# A nanobody against a Nif11 domain-containing protein

Our starting design was a nanobody, a single antibody domain with three binding loops, CDR1, CDR2 and CDR3. Its target was a Nif11 domain-containing protein from Synechococcales, and the model could not say with confidence how it sat on that protein. Every structure and binding effect here came from a structure prediction model, so each is an informed guess and none was measured.

The target: MDNHSQGNEDNLLIDRIHALSMALRSSPNLASMVRSSTNPQQIVDIAQSLNIEISIQLLRKFSSQLSAPYWPWENQNSEMRRKFFED

The starting nanobody: QVQLQESGGGLVQPGGSLRLSCIASGRTFYGNFTGWFRQVPGKERTFVSGISVNYGYTYYVNSVKGRFTISRDRAKNTVYLQMNSLKPEDTAVYYCAAIYGLGEPDYWGQGTQVTVSS

Here is the predicted structure of the unmutated complex.
């Protein structure tokens, strides 16, 4: 029974969202692309282009904590956030 | 509580190099991000470079890519910024910042002056 197999995956997955956030801070163009996104797959695709592997589920899970102005759900507007993640 | 101390600033000529250090005490960098920011008088503090402590992903603004390298030494709770090919526009107070949540940085150092002039 080796390390890394026990329930640390959420901590490692949150680090992927952190990595994306740092990339957005470093690039106004990427931030603009994220701000202009109309569905979560567009954000997943942007992250993929940075070699940051996230899923729609992971992004949704942490979205309420993503308050920077470049997120499409605009701070803590729960109605906009819910609509953004609707299928 | 985390305390951050920057060091390594100074006066250099254009084309020169400096290595900044950010040492954390109190808590480790574990599970979080550390970044360097800089501030020119009269302007807002701006992001320069960052590192994911657990994954080691590194991030740079375009103006420093290829010239600056961020790295970490987990055993010493230290993050470094190697600054090469320095230009006068790199002149600023450089701040180390720790990000424990998903929002704005939680802790800041006091800053170290970097001056690039002939």
């Amino acid at each position: 029974m080796d390390n890394h197999s026990q329930g640390n995956e959420d901590n490692l997955l949150i680090d992927r969202i952190h990595a994306l956030s740092m990339a957005l801070r470093s690039s106004p163009n990427l931030a603009s692309m994220v701000r202009s996104s109309t569905n979560p797959q567009q954000i997943v695709d942007i992250a993929q282009s940075l070699n940051i592997e996230i899923s729609i589920q992971l992004l949704r899970k942490f979205s309420s904590q993503l308050s920077a102005p470049y997120w499409p759900w605009e701070n803590q507007n729960s109605e906009m956030r819910r609509k953004f993640f609707e299928d | 509580q985390v305390q951050l101390q920057e060091s390594g600033g100074g006066l250099v000529q254009p084309g020169g190099s400096l290595r900044l250090s950010c040492i954390a005490s109190g808590r480790t960098f574990y599970g979080n991000f550390t970044g360097w920011f800089r501030q020119v008088p009269g302007k807002e503090r701006t992001f320069v470079s960052g590192i994911s402590v657990n994954y080691g992903y590194t991030y740079y603004v375009n103006s420093v890519k290829g010239r600056f390298t961020i790295s970490r030494d987990r055993a010493k709770n230290t993050v470094y910024l190697q600054m090469n090919s320095l230009k006068p526009e790199d002149t600023a107070v450089y701040y180390c910042a720790a990000i424990y949540g998903l929002g704005e940085p939680d802790y800041w150092g006091q800053g170290t002056q970097v001056t690039v002039s002939s």

Residues are numbered sequentially along each chain, without an antibody numbering scheme. Each mutant was built on the running best, initially the starting design, and every substitution was in the binder.

## 1. Tyrosine at 50

Scoring of tyrosine in place of Gly50 placed it below the running best in predicted binding. This CDR2 position went from no side chain to a large aromatic ring. Neither version had a dependable pose, so contacts could not explain the loss.

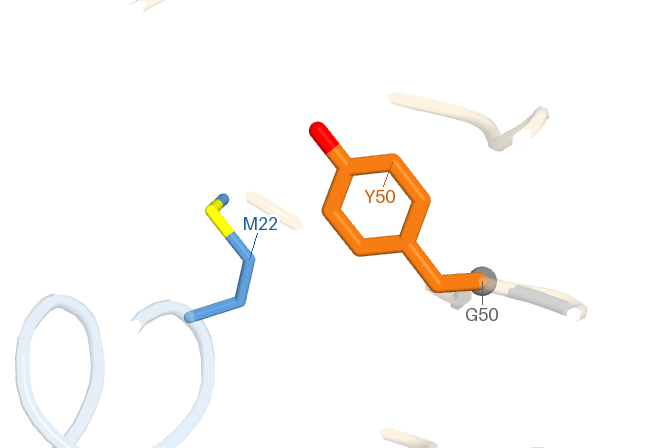
Tyrosine in place of Gly50 with target Met22, the old binder overlaid on the new pose; old side chains are gray, new ones orange and target residues blue. These views use one predicted model apiece and draw its polar contacts as dashes; only those that persist from model to model count as bonds in the text.

## 2. Proline at 101, alanine at 103

Proline in place of Gly101, with alanine in place of Gly103, was expected to weaken binding. Both substitutions restricted the CDR3 backbone, which may have needed some of that freedom, though the pose remained uncertain.

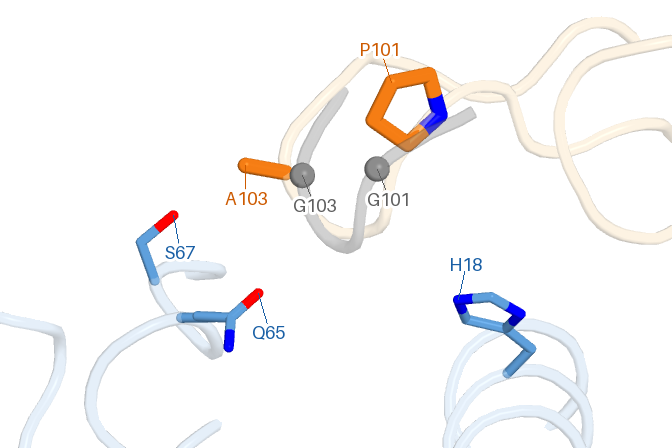
Proline in place of Gly101 and alanine in place of Gly103, with target His18, Gln65 and Ser67.

## 3. Glycine at 33, lysine at 54

Next came glycine in place of Phe33 and lysine in place of Asn54, a mutant predicted to underperform the running best. CDR1 lost a ring while CDR2 gained a positive charge, and we could not separate the two effects.

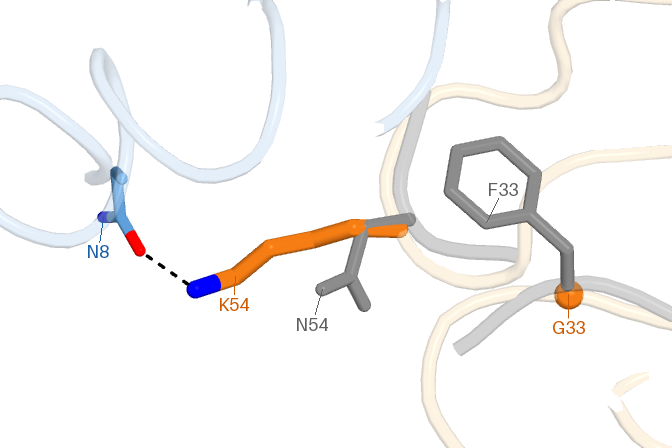
Glycine in place of Phe33 and lysine in place of Asn54, with target Asn8 and the old binder overlaid.

## 4. Aspartate at 50

Aspartate in place of Gly50 scored below the running best in modelled binding. A short acidic side chain had now failed where a large aromatic one had, suggesting that the position tolerated little beyond glycine.

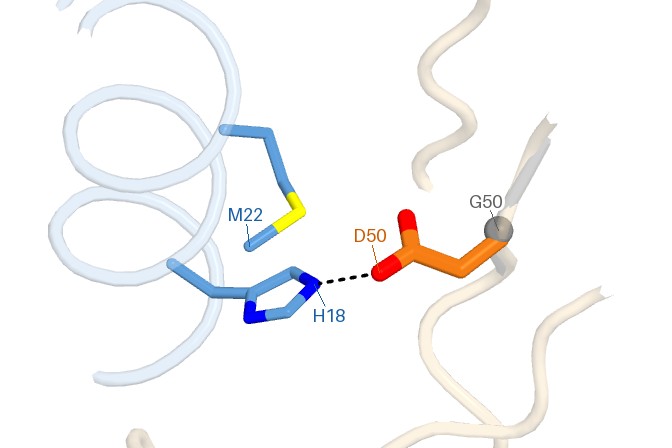
Aspartate in place of Gly50, with target His18 and Met22 and the old binder overlaid.

## 5. Arginine at 55, proline at 102

Arginine in place of Tyr55, with proline in place of Leu102, was expected to leave binding about as it was. CDR2 gained a charge and CDR3 became stiffer. With no settled interface, a tie told us little about either residue's value.

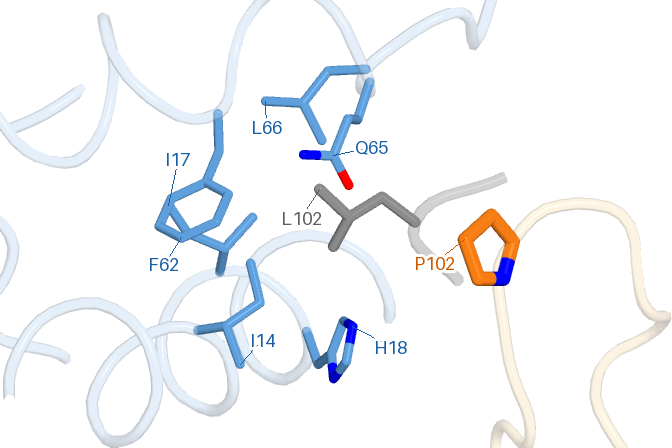
Proline in place of Leu102, with target Ile14, Ile17, His18, Phe62, Gln65 and Leu66.

## 6. Arginine at 50, aspartate at 57

Here the binder carried arginine in place of Gly50 and aspartate in place of Tyr57, and it underperformed the running best in the prediction. That fitted the earlier losses at position 50, although the second new charge in CDR2 could also have contributed.

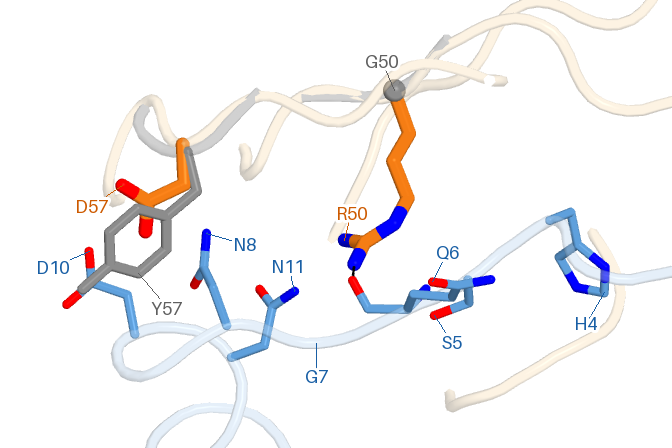
Arginine in place of Gly50 and aspartate in place of Tyr57, with target residues including His4, Asn8 and Asn11 and the old binder overlaid.

## 7. Tyrosine at 101, alanine at 105

Scoring of tyrosine in place of Gly101, with alanine in place of Pro105, put predicted binding about level with the running best. CDR3 gained bulk at one point and flexibility at another, without the binder finding a reliable position.

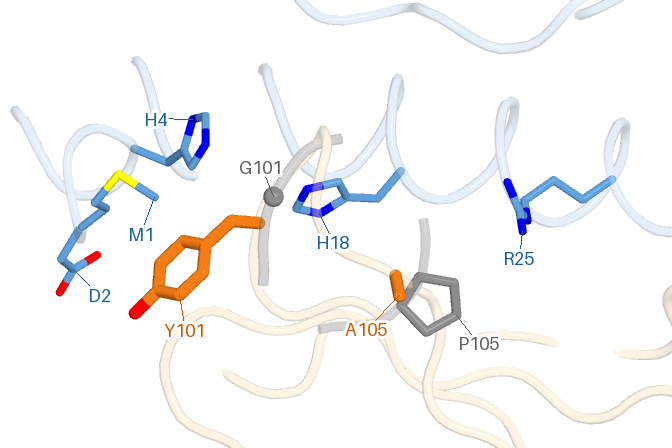
Tyrosine in place of Gly101 and alanine in place of Pro105, with target residues including His18 and Arg25.

## 8. Leucine at 50, aspartate at 104

Leucine in place of Gly50, with aspartate in place of Glu104, was expected to weaken binding. The CDR3 substitution kept its charge and merely shortened the side chain. Suspicion fell on position 50, where aromatic, acidic, basic and now aliphatic residues had all accompanied losses.

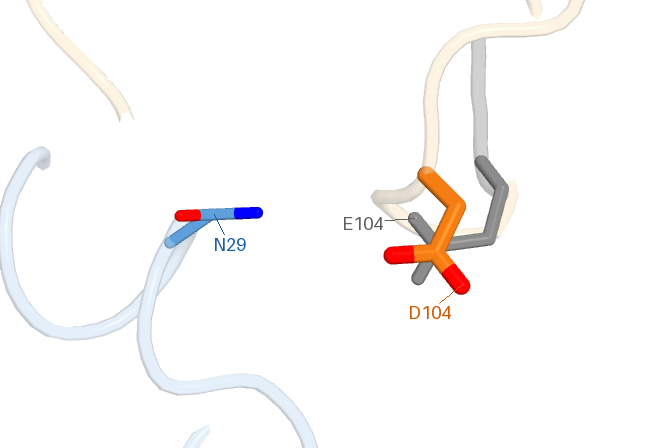
Aspartate in place of Glu104, with target Asn29 and the old binder overlaid.

## 9. Threonine at 33, glutamine at 105

This mutant carried threonine in place of Phe33 and glutamine in place of Pro105, and roughly matched the running best in modelled binding. CDR1 and CDR3 each became more polar, but no trustworthy contacts emerged.

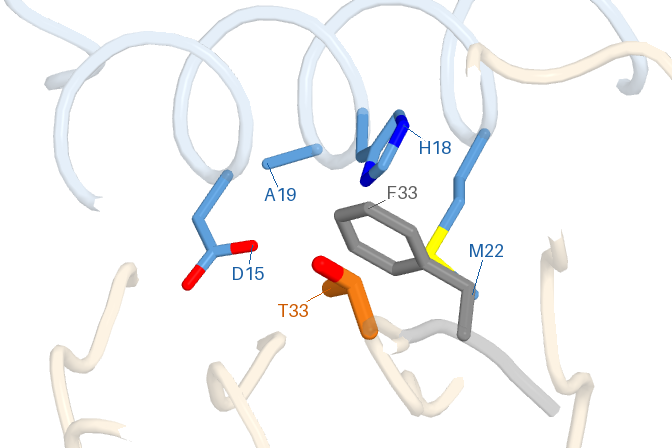
Threonine in place of Phe33, with target Asp15, His18, Ala19 and Met22.

## 10. Glutamine at 33

Glutamine in place of Phe33 scored about level with the running best in predicted binding. As a lone substitution, it suggested that the phenyl ring was contributing little, and that a polar side chain here did not by itself settle the pose.

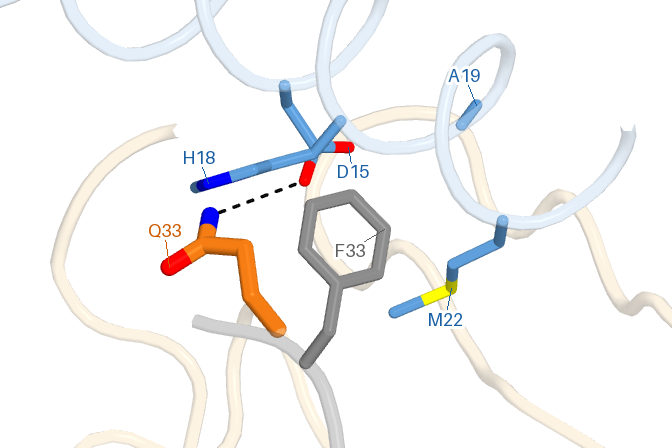
Glutamine in place of Phe33, with target Asp15, His18, Ala19 and Met22.

## 11. Glycine at 34, lysine at 59

Glycine in place of Thr34, with lysine in place of Tyr59, was expected to weaken binding. CDR1 lost a branched side chain and CDR2 traded a ring for a charge. The docking was too uncertain to show which mattered.

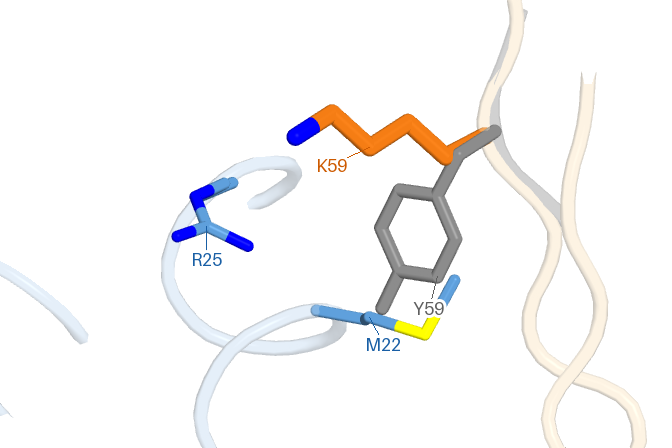
Lysine in place of Tyr59, with target Met22 and Arg25 and the old binder overlaid.

## 12. Histidine at 54, phenylalanine at 57

With histidine in place of Asn54 and phenylalanine in place of Tyr57, the binder was predicted to underperform the running best. One CDR2 position gained a ring and the other lost a hydroxyl, and again we had no reliable contacts to consult.

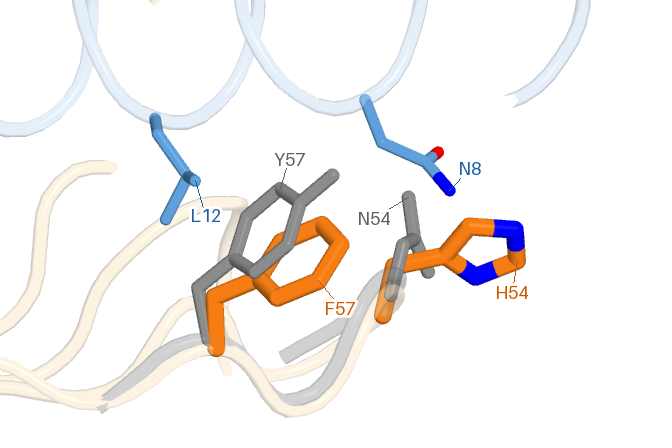
Histidine in place of Asn54 and phenylalanine in place of Tyr57, with target Asn8 and Leu12 and the old binder overlaid.

## 13. Isoleucine at 33, serine at 54

Scoring of isoleucine in place of Phe33, with serine in place of Asn54, placed it below the running best in modelled binding. Every replacement of Asn54 had now accompanied a loss. Asparagine may have supported the CDR2 turn, but it was never changed alone.

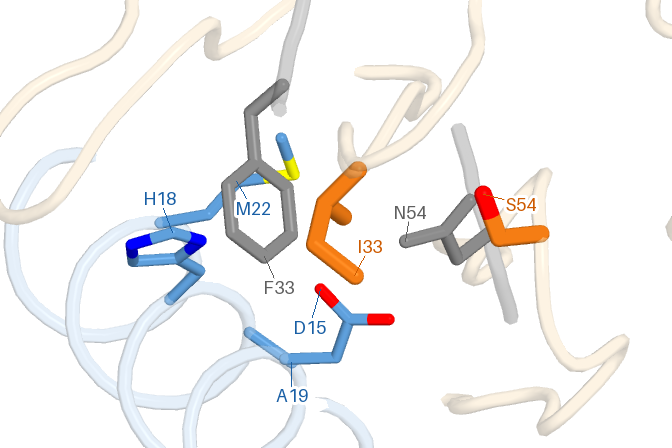
Isoleucine in place of Phe33 and serine in place of Asn54, with target Asp15, His18, Ala19 and Met22.

## 14. Aspartate at 59

Aspartate in place of Tyr59 was expected to leave binding roughly unchanged. Exchanging this CDR2 ring for a small acid made little difference to a binder that still lacked a defined seat.

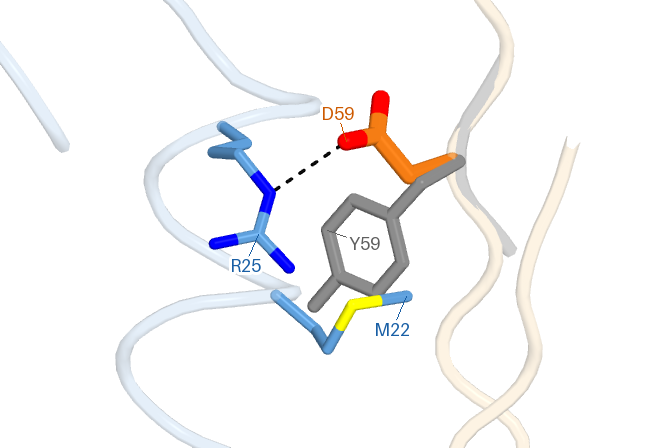
Aspartate in place of Tyr59, with target Met22 and Arg25 and the old binder overlaid.

## 15. Arginine at 31, glutamine at 105

The binder carrying arginine in place of Gly31 and glutamine in place of Pro105 about matched the running best in the prediction. CDR1 gained a long, basic side chain to no evident effect. Every mutant lacking Pro105 had tied, hinting that the proline mattered little at this stage.

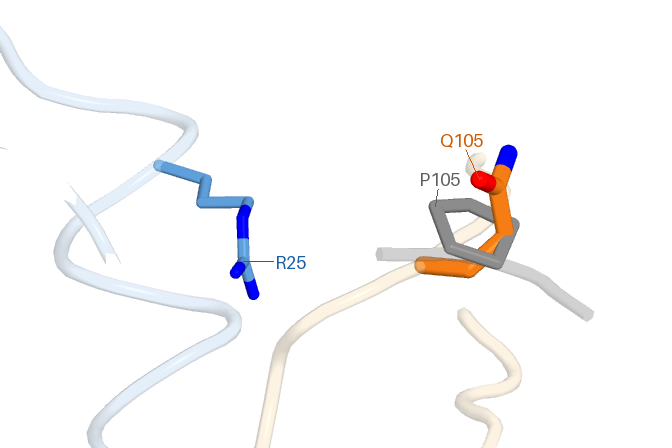
Glutamine in place of Pro105, with target Arg25.

## 16. Isoleucine at 33, methionine at 34

Isoleucine in place of Phe33, with methionine in place of Thr34, scored below the running best in predicted binding. This put two nonpolar aliphatic residues side by side in CDR1. Both isoleucine at 33 and the removal of Thr34 had featured in earlier losses, so either could have been responsible.

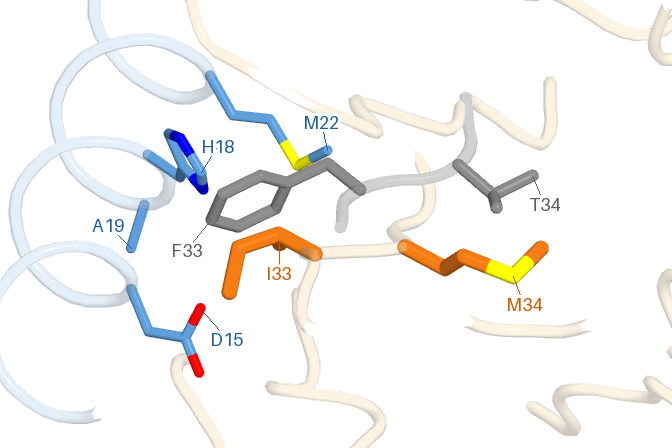
Isoleucine in place of Phe33 and methionine in place of Thr34, with target Asp15, His18, Ala19 and Met22.

## 17. Histidine at 33, asparagine at 103

Histidine in place of Phe33, with asparagine in place of Gly103, was expected to improve binding. This mutant became the running best, and we carried both substitutions forward.

For the first time there was a pose worth reading. In CDR1, His33 lay against the target's Asp15, His18, Ala19 and Met22, along one face of a helix. In CDR3, Asn103 only grazed the target's Gln65.

Histidine offers a flat ring with polar nitrogens, which plausibly suited this partly charged, partly hydrophobic patch. Phenylalanine had supplied only the ring, and glutamine only the polarity. Still, the two substitutions arrived together, and neither could claim the gain alone.

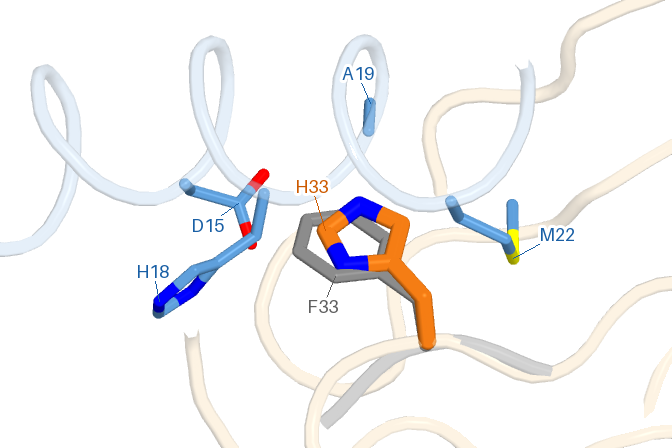
Histidine in place of Phe33, with target Asp15, His18, Ala19 and Met22 and the old binder overlaid.

## 18. Glutamine at 57, asparagine at 106

Next the binder carried glutamine in place of Tyr57 and asparagine in place of Asp106, and it was predicted to outperform the running best. It took over, with both substitutions kept.

In CDR2, Tyr57 had brushed the target's Leu12 and Asp15, whereas Gln57 brushed only Asp15. In CDR3, Asp106 had formed a salt bridge with the target's Arg25. Asn106 gave that up but stayed against Arg25, while touching the target's Met22 and hydrogen bonding to its backbone. An amide can donate a hydrogen bond to a backbone carbonyl, which a charged carboxylate cannot.

Elsewhere, the binder's Glu44 gained contact and a hydrogen bond with target Ser27, and its Tyr59 hydrogen bonded to target Asp15, while its Phe47 lost contact with Met22. The new bonds may have outweighed the lost salt bridge, though we could not divide the credit between the substitutions.

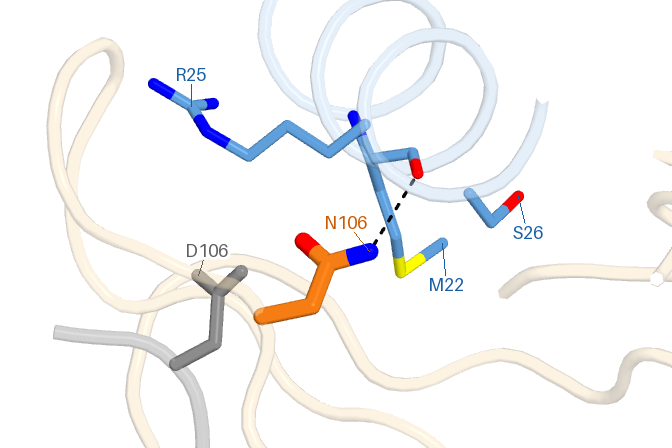
Asparagine in place of Asp106, with target Met22, Arg25 and Ser26.

## 19. Serine at 99

Scoring of serine in place of Ile99 placed it far above the running best in predicted binding, and we kept it.

Ile99, in CDR3, had rested against the target's Ser21 and Met22. Ser99 retained the Met22 contact, hydrogen bonded to the target's His18 and Arg25, and made a further bond to His18 through its own backbone.

The effects spread. The binder's Gln57 now hydrogen bonded to target Asp15 and the backbone of Leu12, and its Asn106 to Arg25, although His33 no longer pressed against Asp15. This was a single substitution, so the gain belonged to it. The likely reason was that a small hydroxyl satisfied polar neighbours that isoleucine could not, and let the surrounding loops settle.

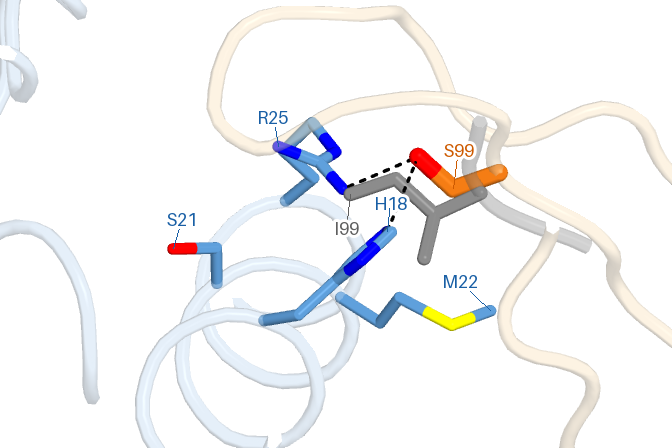
Serine in place of Ile99, with target His18, Ser21, Met22 and Arg25.

## What this target wants from a binder

That mutant was the best overall, with a confidently modelled interface and predicted binding far better than the start. It carried His33, Gln57, Ser99, Asn103 and Asn106.

The final nanobody: QVQLQESGGGLVQPGGSLRLSCIASGRTFYGNHTGWFRQVPGKERTFVSGISVNYGQTYYVNSVKGRFTISRDRAKNTVYLQMNSLKPEDTAVYYCAASYGLNEPNYWGQGTQVTVSS

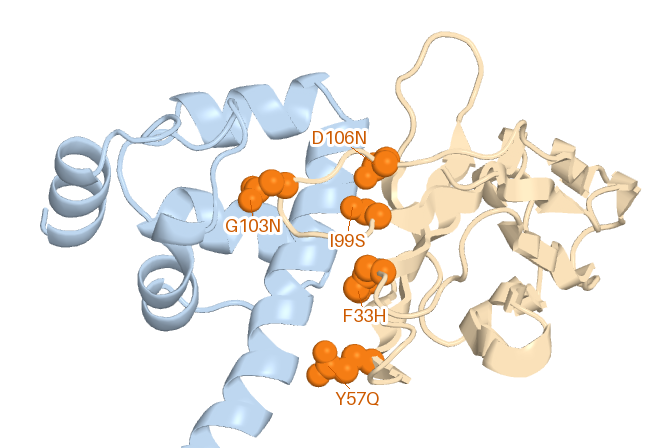
The whole final complex, with the target pale blue, the binder pale orange and side chains that differ from the start as orange spheres.

The predictions favored a binder that followed the target's helix from Asn11 to Ser26 and supplied its polar residues with hydrogen-bonding partners. Target Asp15 bonded to the binder's His33, Ser52, Gln57 and Tyr59. Target His18 bonded to Ser99 and the backbone of Gly101, and target Arg25 to Ser99, Asn106 and the backbones of Leu102 and Glu104.

Hydrophobic and aromatic side chains filled in around these bonds. The binder's Leu102 lay against target Ile14, Ile17, His18 and Leu66, and its Tyr55 against Asn11 and Leu12. The framework took part too, with Phe37, Phe47 and Trp108 between them covering target Met22, Ala23 and Ser26. At the edges, the binder's Glu44 bonded to target Ser27 and Asn29, its Tyr60 backbone and Asn62 to Asn51, and its Asn103 to Ser67 and the backbone of Gln65.

The clearest predicted preference was for a small, polar side chain at binder position 99 over a bulky hydrophobic one. The predictions also favored a polar ring at 33 and neutral amides at 57, 103 and 106, although those arrived in pairs, and Arg25 did not appear to need the salt bridge from 106. They argued against adding a side chain at Gly50 and, more tentatively, against replacing Asn54 or Thr34 or putting isoleucine at 33. Those cautions all came from binders without a settled pose, and whether any of these designs really binds remains unknown.